# Shaping a Nanobody Paratope for an Acidic, Alanine-Lined Face of Cytidine Deaminase

The target was cytidine deaminase from Actinomycetes, an enzyme that converts cytidine to uridine. The site on it poses a mixed chemical problem. One part is a helix surface of small alanines (A5, A9, A12) interrupted by the acidic D8. Beside it runs a strand carrying greasy L31 and I37, bare G35, basic R36 and polar T39. Loops add M1 and two more acids, D2 and D34. A binder therefore has to cover shallow nonpolar ground while answering several charges.

Target sequence: MDWAALQDAARAASAHAYVPYSKYPVGAAALTEDGRIVTGANVENASYGLTLCAECSLVSALHMSGGGRLMAFSCVDGAGNILMPCGRCRQLLHEFRAPGMQLMTISGIKTMDEVLPDAFGPENLG

The binder was a nanobody, whose three variable loops (CDR1, CDR2 and CDR3) do most of the contacting. Its residues are numbered sequentially along the chain shown, not by an antibody scheme.

Starting binder sequence: QVQLVESGGGLVQTGGSLRLSCAASGRTSSIRYSGWFRQAPGKEREFVSSISKTGGLIFYANSVKGRFTISRDNAKNTVYLQMNSLKAEDTAVYYCAATDDLEINLRSESGFQYWGQGTQVTVSS

This is the structural model for those sequences.
């Protein structure tokens, strides 16, 4: 997995962030099973509970470009520092994980199951 | 802003080898992904291989896996396609492609912005 290429895409995506309140841009990038690169950036709202994390627009881009599942994910701030997805965004990513999906984390490469163990998923719906 | 020039095509016998080169010029530092595509007479252009700028993300079409190798030399701004064990079905015009887009399907021509003029590869029995 070419983590440097993915992190470069994530950092470039952060330039599209809308962050007038925090001034802290976040960009995300992922590789799909079928070889697409999809990206996202955070979009803040004055009502902070409505803020969209970079992962939100990334999942939207996934489906706008044809759907499918994610093999690898990284997110960074505008300076390129590795960030962790928040809990909500780990659930968003979990929904679209491919088997063995990997994330670059502050403590190294981990699987989706390692960052969100015992997750609620589609198999829990009747 | 980016120009691509293929070279290395020619006539080769079945089972032989050929190495294609794609030299990039212009704003080459902006290139994020490069690839090779081919078009046989009467057929649509099809994906052959793609590579990231760092060389760590590589894809191949199923029909060429194990026989073709994509690589790059960043000092020369050149991407290569080493073609071994060539078959008659590999006969085609081979095109180099590149993009600076953040989002792309690395197996599809639709995401690539820059294209060379092509080089003919003919595999004879």
């Amino acid at each position: 997995m070419d983590w440097a290429a993915l992190q470069d895409a994530a950092r470039a995506a952060s330039a599209h962030a809308y962050v007038p309140y925090s001034k802290y841009p976040v960009g995300a990038a992922a590789l799909t099973e079928d070889g697409r690169i999809v990206t996202g950036a955070n979009v803040e709202n004055a009502s902070y509970g409505l803020t969209l994390c970079a992962e939100c627009s990334l999942v939207s881009a996934l489906h706008m470009s044809g759907g499918g599942r994610l093999m690898a994910f990284s997110c960074v701030d505008g300076a390129g520092n590795i960030l962790m997805p928040c809990g909500r965004c780990r659930q968003l990513l979990h929904e679209f994980r491919a088997p063995g999906m990997q994330l670059m984390t502050i403590s190294g490469i981990k699987t989706m199951d390692e960052v969100l163990p015992d997750a609620f998923g589609p198999e829990n719906l009747g | 802003q980016v120009q691509l020039v293929e070279s290395g095509g020619g006539l080769v016998q079945t089972g032989g080898s050929l190495r294609l080169s794609c030299a990039a010029s212009g704003r080459t530092s902006s290139i994020r992904y490069s690839g090779w595509f081919r078009q046989a007479p009467g057929k649509e252009r099809e994906f052959v291989s793609s590579i990231s700028k760092t060389g760590g993300l590589i894809f191949y079409a199923n029909s060429v896996k194990g026989r073709f190798t994509i690589s790059r030399d960043n000092a020369k701004n050149t991407v290569y396609l080493q073609m071994n064990s060539l078959k008659a079905e590999d006969t085609a015009v081979y095109y180099c492609a590149a993009t600076d887009d953040l989002e792309i399907n690395l197996r599809s021509e639709s995401g690539f912005q820059y294209w060379g003029q092509g080089t003919q590869v003919t595999v004879s029995s």

In this first incumbent, binder R32 in CDR1 formed a salt bridge with target D8, and Y33 lay against I37. In CDR2, S52 and T54 hydrogen-bonded to D2, while L57 and F59 covered L31. In CDR3, L102 sat on A9 and A12, E103 hydrogen-bonded to T39, N105 rested on R36, and the backbones of I104 and L106 paired with those of I37 and G35.

All structures and binding effects described here were calculated; none was measured in a laboratory. Each candidate was compared with the incumbent, the best design up to that point.

## R32G and G56D

The first candidate carried two changes, R32G in CDR1 and G56D in CDR2, and its predicted affinity was lower. The incumbent stayed. R32 had paired its positive charge with target D8, and glycine has no side chain with which to do so. G56 had only grazed D2, and aspartate placed a negative charge near that acid. Repulsion there may have contributed, but the model gave no dependable placement for either new residue, and the two effects cannot be separated.

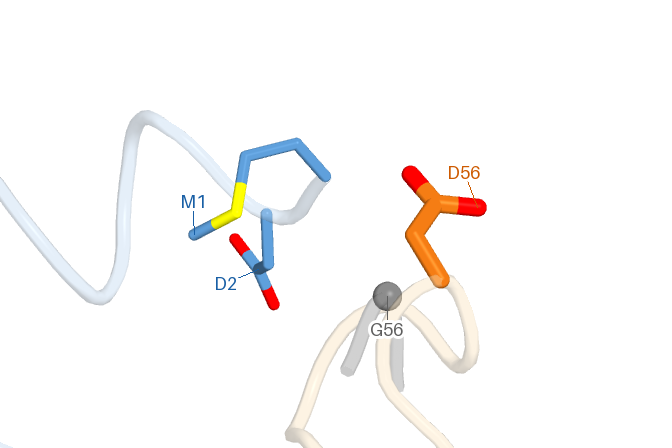
Close-up of G56D near target residues M1 and D2, with the old side chain in gray, the new one in orange and the target in blue. Throughout, dashed lines are the polar contacts of just the one model drawn; the description keeps to bonds found in a majority of the models.

## T54R, F59P and N105E

Three changes came next: T54R and F59P in CDR2, and N105E in CDR3. Together they were expected to hurt binding, so the incumbent was kept. T54 had hydrogen-bonded to D2, F59 had covered L31 and G35, and N105 had rested on R36. On charge alone, arginine near D2 and glutamate near R36 look reasonable. Proline, however, is smaller than phenylalanine and has no aromatic ring, so it may have left L31 less covered. That is only an inference, since the new contacts could not be read reliably.

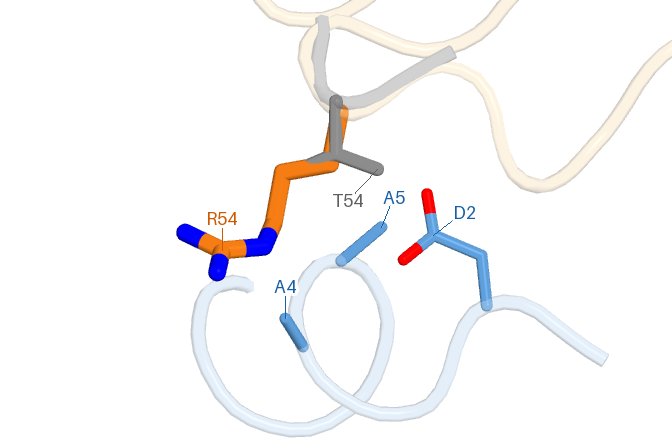
Close-up of T54R, laid onto the earlier design's pose, with target residues D2, A4 and A5.

## D101A, I104V and N105H

This candidate changed three CDR3 residues, with D101A, I104V and N105H, and was predicted to boost binding by a large margin. It became the incumbent. Residue 101 had no steady target contact before or after. V104 kept the backbone hydrogen bond to I37 and also lay against that residue's side chain, while H105 stayed on R36 as N105 had. Elsewhere, the backbones of G56 and L57 gained hydrogen bonds to D2, and E103 lost its contact with I37. Valine is a compact nonpolar partner for isoleucine, which may have helped, but these contacts do not fully explain so large a gain or show which change produced it.

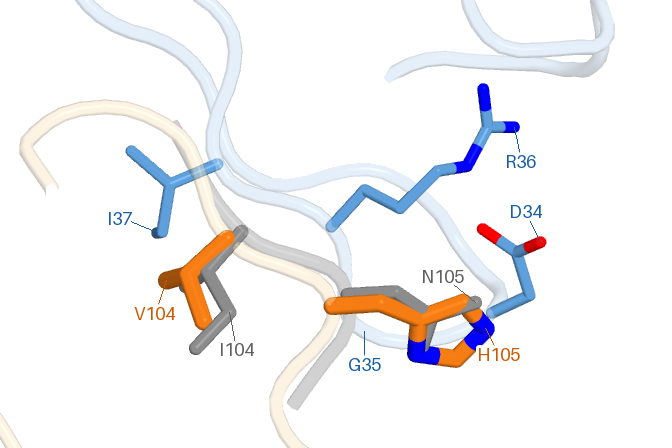
Close-up of I104V and N105H with target residues D34, G35, R36 and I37.

## R32Q, F59Y and L102M

The next candidate combined R32Q in CDR1, F59Y in CDR2 and L102M in CDR3. Its predicted affinity was far lower, and it was set aside. In the incumbent, R32 held its salt bridge with D8, F59 covered L31 and G35, and L102 spread over A9, A12, A13 and T39. Glutamine is polar but uncharged, so it could not replace the salt bridge, which may be part of the loss. The modelled complex was too uncertain to show what the tyrosine or methionine did.

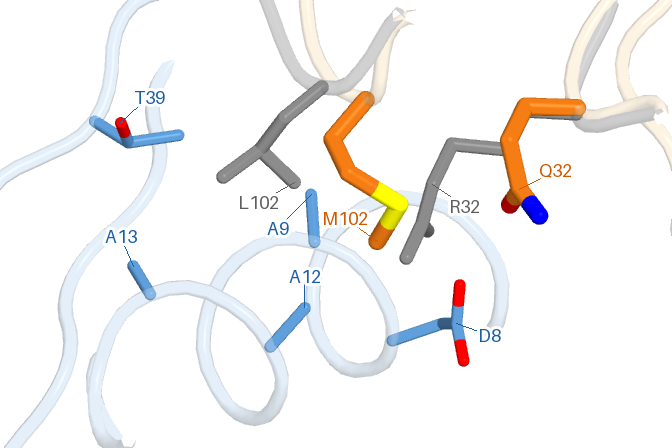
Close-up of L102M and R32Q, laid onto the earlier design's pose, with target residues D8, A9, A12, A13 and T39.

## Y33F, T54N and G56L

Here the changes were Y33F in CDR1 with T54N and G56L in CDR2, a set predicted to diminish binding severely. The incumbent was retained. Y33 had made only slight contact with A9 and I37, T54 had hydrogen-bonded to D2, and the backbone of G56 had done the same. A leucine at 56 puts a greasy side chain beside an acid it cannot pair with, a plausible cost. With three changes and no trustworthy view of the new interface, the blame cannot be assigned.

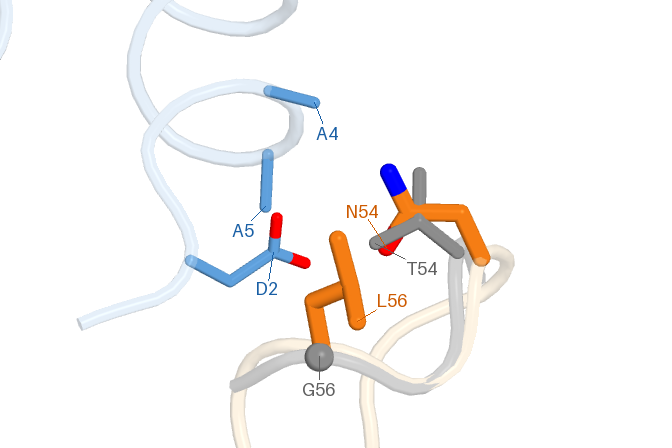
Close-up of T54N and G56L, laid onto the earlier design's pose, with target residues D2, A4 and A5.

## V104D and R107D

Two CDR3 positions received aspartate in this candidate, through V104D and R107D. The pair was expected to hurt binding badly, and neither change was carried forward. V104 had lain against nonpolar I37 while its backbone hydrogen-bonded to the same residue, and R107 had lightly touched D34 and G35. The likely problem is misplaced negative charge, set against a greasy side chain at one position and near an acid at the other. The candidate does not show which mattered more.

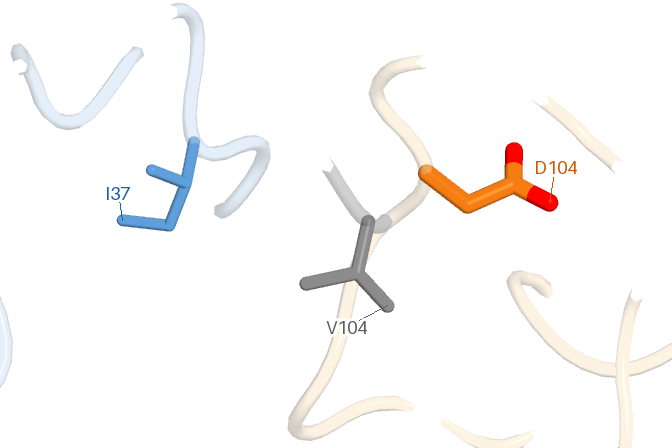
Close-up of V104D with target residue I37.

## L102Y and V104P

The changes in this candidate were L102Y and V104P, both in CDR3. Predicted affinity was higher, and the pair entered the incumbent. Y102 contacted D8, A9 and A12, whereas L102 had covered A9, A12, A13 and T39. P104 kept both the backbone hydrogen bond and the side-chain contact with I37. Y33 now rested on I37, and S52 and T54 made closer contact with D2. In exchange, the R32 salt bridge with D8 and the backbone hydrogen bonds from G56 and L57 to D2 disappeared. Tyrosine's broad ring may suit the shallow alanine surface, though this pair alone could not prove it.

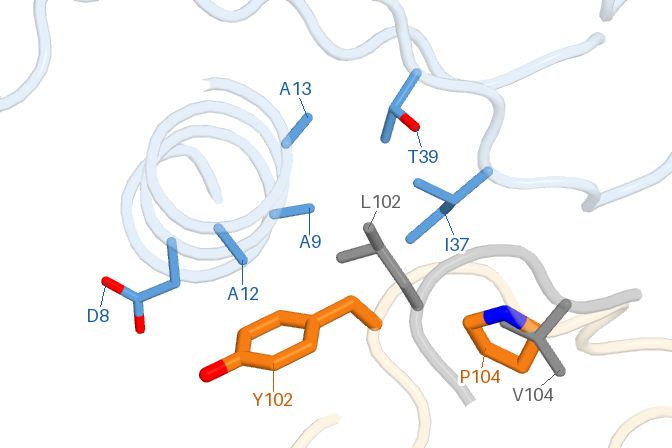
Close-up of L102Y and V104P with target residues D8, A9, A12, A13, I37 and T39.

## P104F

A single change, P104F in CDR3, was tested here, and it was predicted to diminish binding strongly. The incumbent kept its proline, which lay against I37 while its backbone hydrogen-bonded to that residue. Phenylalanine is also nonpolar, so greasiness alone was evidently not enough. Its much larger ring may have been too bulky for this spot, although its modelled position was not dependable.

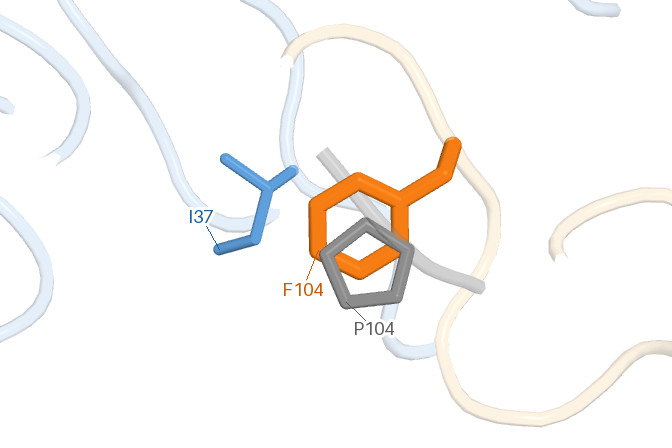
Close-up of P104F with target residue I37.

## Y102L

Another lone change, Y102L, returned CDR3 position 102 to leucine. It was expected to hurt, and the tyrosine stayed. L102 still covered A9 and A12 but no longer touched D8, and Y33 lost its contact with I37. Because nothing else was altered, this result supports tyrosine itself at 102. The smaller, nonaromatic leucine probably offers less surface to this part of the helix.

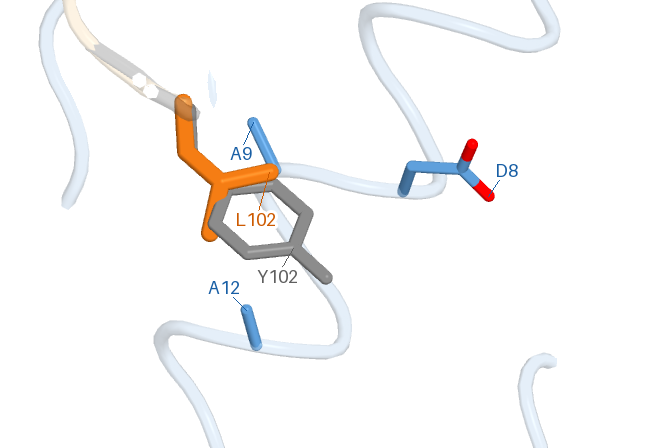
Close-up of Y102L with target residues D8, A9 and A12.

## G56K

In CDR2, G56K was the only change, and predicted affinity was higher with it. Lysine joined the incumbent. G56 had formed a backbone-to-backbone hydrogen bond with M1, whereas K56 lay against D2. Lysine's positive charge probably suits that acidic neighbor, a reading consistent with the poorer predictions for the sets containing aspartate or leucine here.

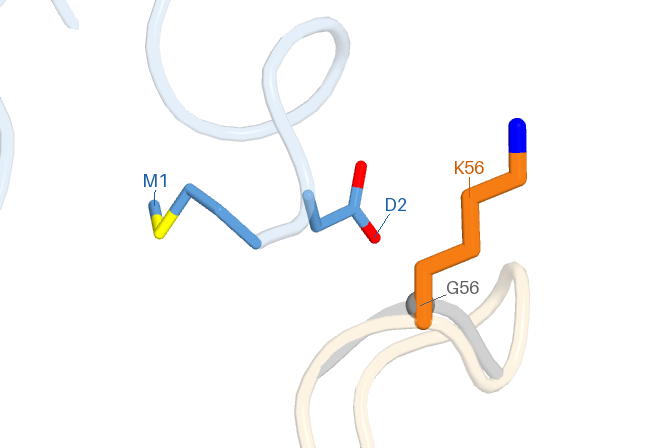
Close-up of G56K with target residues M1 and D2.

## E103L, L106V and R107M

Three neighboring CDR3 positions changed together, as E103L, L106V and R107M. Predicted affinity was much lower, and the incumbent was left as it was. E103 had hydrogen-bonded to T39 and rested against it, the backbone of L106 had paired with that of G35, and R107 had lain on D34. Leucine's side chain cannot form the hydrogen bond that glutamate made with T39, which is one plausible cost. The model could not place the new residues reliably, so the other two changes remain possible causes.

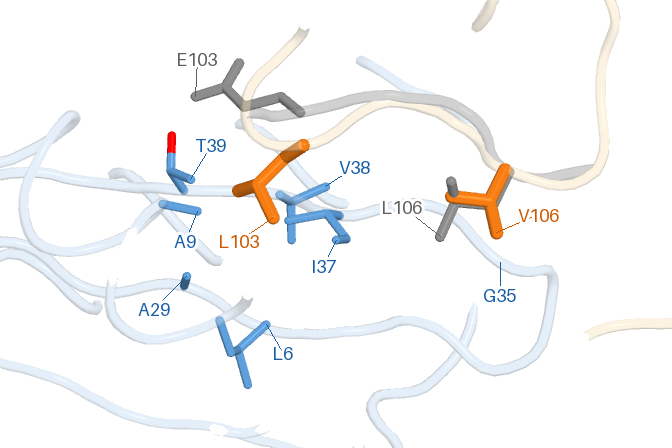
Close-up of E103L and L106V, laid onto the earlier design's pose, with target residues L6, A9, A29, G35, I37, V38 and T39.

## G111S

Late in CDR3, G111S was tested alone and was expected to hurt binding, so glycine remained. Neither G111 nor S111 steadily touched the target. The one recorded difference was elsewhere: R107 lost its contact with D34. Serine may have disturbed the loop indirectly, but the contacts offer little more explanation than that.

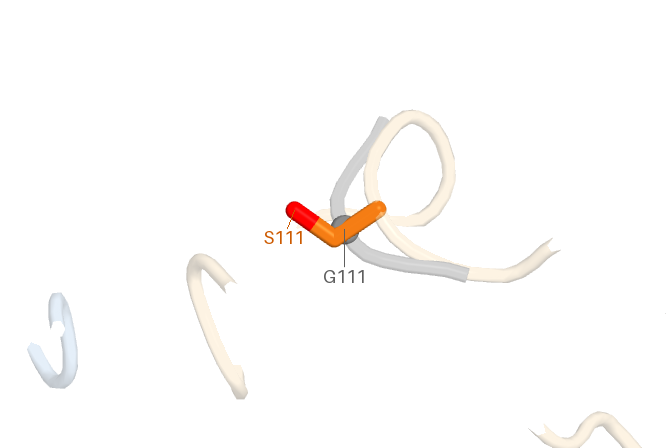
Close-up of G111S, where no target residue is close enough to be drawn.

## Y33W and Y102H

This candidate exchanged two tyrosines, with Y33W in CDR1 and Y102H in CDR3, and was predicted to diminish binding greatly. Both tyrosines were kept. Y33 had rested on I37, and Y102 on D8, A9 and A12. Histidine is aromatic but smaller and more polar than tyrosine, so it may have covered the alanines less well. Tryptophan's extra bulk at 33 could equally be responsible, and no reliable new arrangement was available to decide.

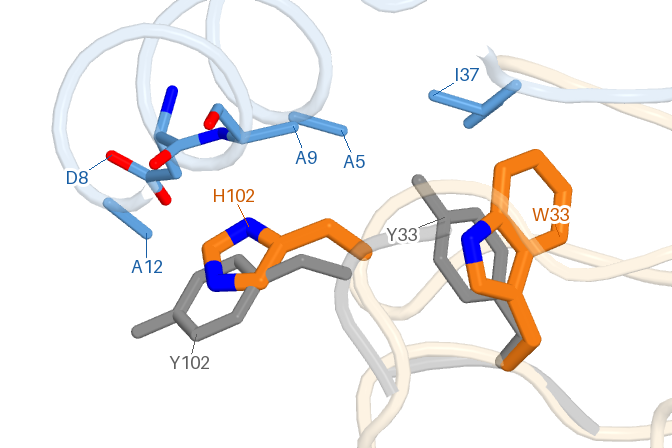
Close-up of Y102H and Y33W, laid onto the earlier design's pose, with target residues A5, D8, A9, A12 and I37.

## S34N, K56G and P104T

One change in each loop made up this candidate: S34N in CDR1, K56G in CDR2 and P104T in CDR3. Predicted affinity was essentially unchanged, and the incumbent was not replaced. Residue 34 had no steady contact in either form. G56 touched M1 and D2 only lightly, and T104 kept the backbone hydrogen bond to I37 but lost the side-chain contact. Y33 also left I37, while E103's side chain gained a hydrogen bond to the backbone of T39. That gain may have offset some losses, but the balance cannot be divided among the changes.

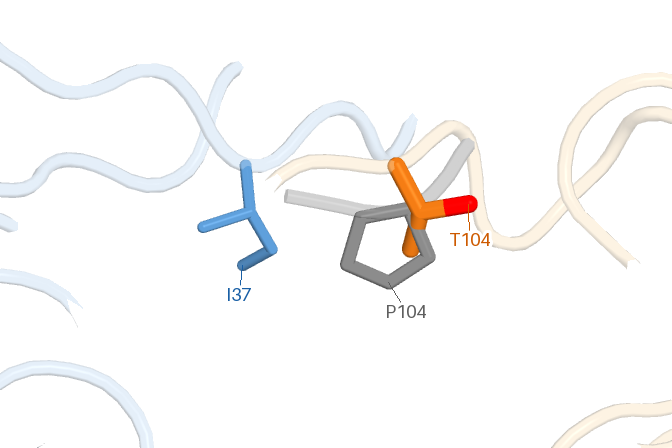
Close-up of P104T with target residue I37.

## T54K and L106H

The changes T54K in CDR2 and L106H in CDR3 were tested together, and the pair was expected to hurt binding severely. Neither was adopted. T54 had hydrogen-bonded to D2 and rested against it, and the backbone of L106 had paired with that of G35. Lysine's charge should in principle suit D2, so the earlier contacts do not explain the result on their own. Histidine is more polar than leucine and may have fitted poorly at 106, but the pair does not isolate that effect.

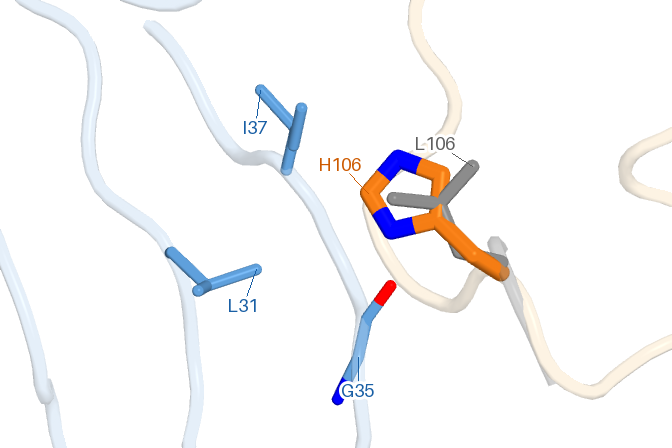
Close-up of L106H, laid onto the earlier design's pose, with target residues L31, G35 and I37.

## E103D and L106I

Two conservative-looking CDR3 changes, E103D and L106I, formed this candidate, yet predicted affinity was far lower. The incumbent stood. E103 had hydrogen-bonded to T39 and lain against it, while the backbone of L106 had paired with that of G35. Aspartate keeps glutamate's charge but is shorter, so it may not have reached T39 as well. Isoleucine, with its different shape, could also have contributed, and the new contacts were too uncertain to tell.

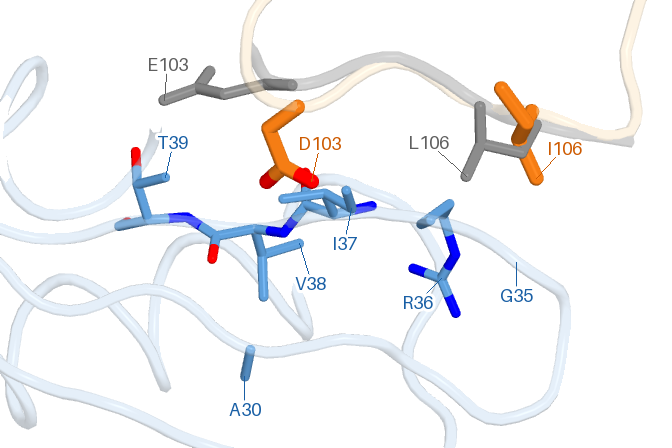
Close-up of E103D and L106I, laid onto the earlier design's pose, with target residues A30, G35, R36, I37, V38 and T39.

## The resulting design

The best design overall was the incumbent that had adopted G56K. It differs from the starting binder by G56K, D101A, L102Y, I104P and N105H, and its predicted affinity was far higher than the start's.

Final binder sequence: QVQLVESGGGLVQTGGSLRLSCAASGRTSSIRYSGWFRQAPGKEREFVSSISKTGKLIFYANSVKGRFTISRDNAKNTVYLQMNSLKAEDTAVYYCAATDAYEPHLRSESGFQYWGQGTQVTVSS

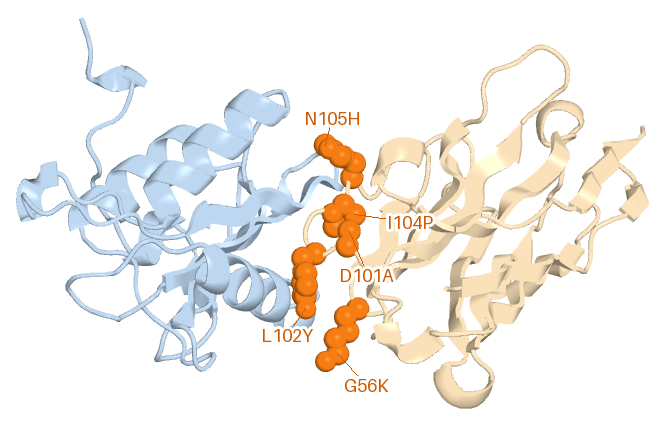
The whole final complex, with the target in pale blue, the binder in pale orange and the side chains that differ from the start as orange spheres.

## What this target wants from a binder

The predictions favor a CDR3 that follows the target strand and also covers the neighboring helix. Position 102 is best supported as tyrosine, set over A9 and A12 beside D8, because returning it to leucine alone lowered predicted affinity. At 104, the predictions favor a compact residue that keeps the backbone hydrogen bond to I37. Proline served well, and isoleucine, valine and threonine all kept that bond in their own settings. Phenylalanine alone was strongly disfavored, and aspartate did badly in a pair.

Around D2, lysine at 56 has the clearest support. The nearly neutral set that restored glycine leaves some doubt about how much it matters in other settings. S52 and T54 also contact D2. S52 was never varied, and every set that replaced T54 did worse, so keeping threonine is the cautious choice, though no test isolated it.

The predictions also favor keeping E103 for T39, L106 for its backbone pairing with G35, F59 over L31 and G35, and Y33 near I37. Their replacements always arrived with other changes, so these are guarded preferences. Histidine at 105 sits on R36 in the final design, but its own contribution is unknown. R107 lies near D34, where an acid is a poor match in principle. R32 is less clear: sets that removed it did worse, yet the final design no longer shows its salt bridge with D8.

What to avoid, then, is negative charge near D2 or D34, a bulky ring against I37 at 104, and the loss of broad aromatic cover over the alanines. G111 also deserves caution: serine there was unfavorable without touching the target at all, a reminder that a residue outside the interface can still matter.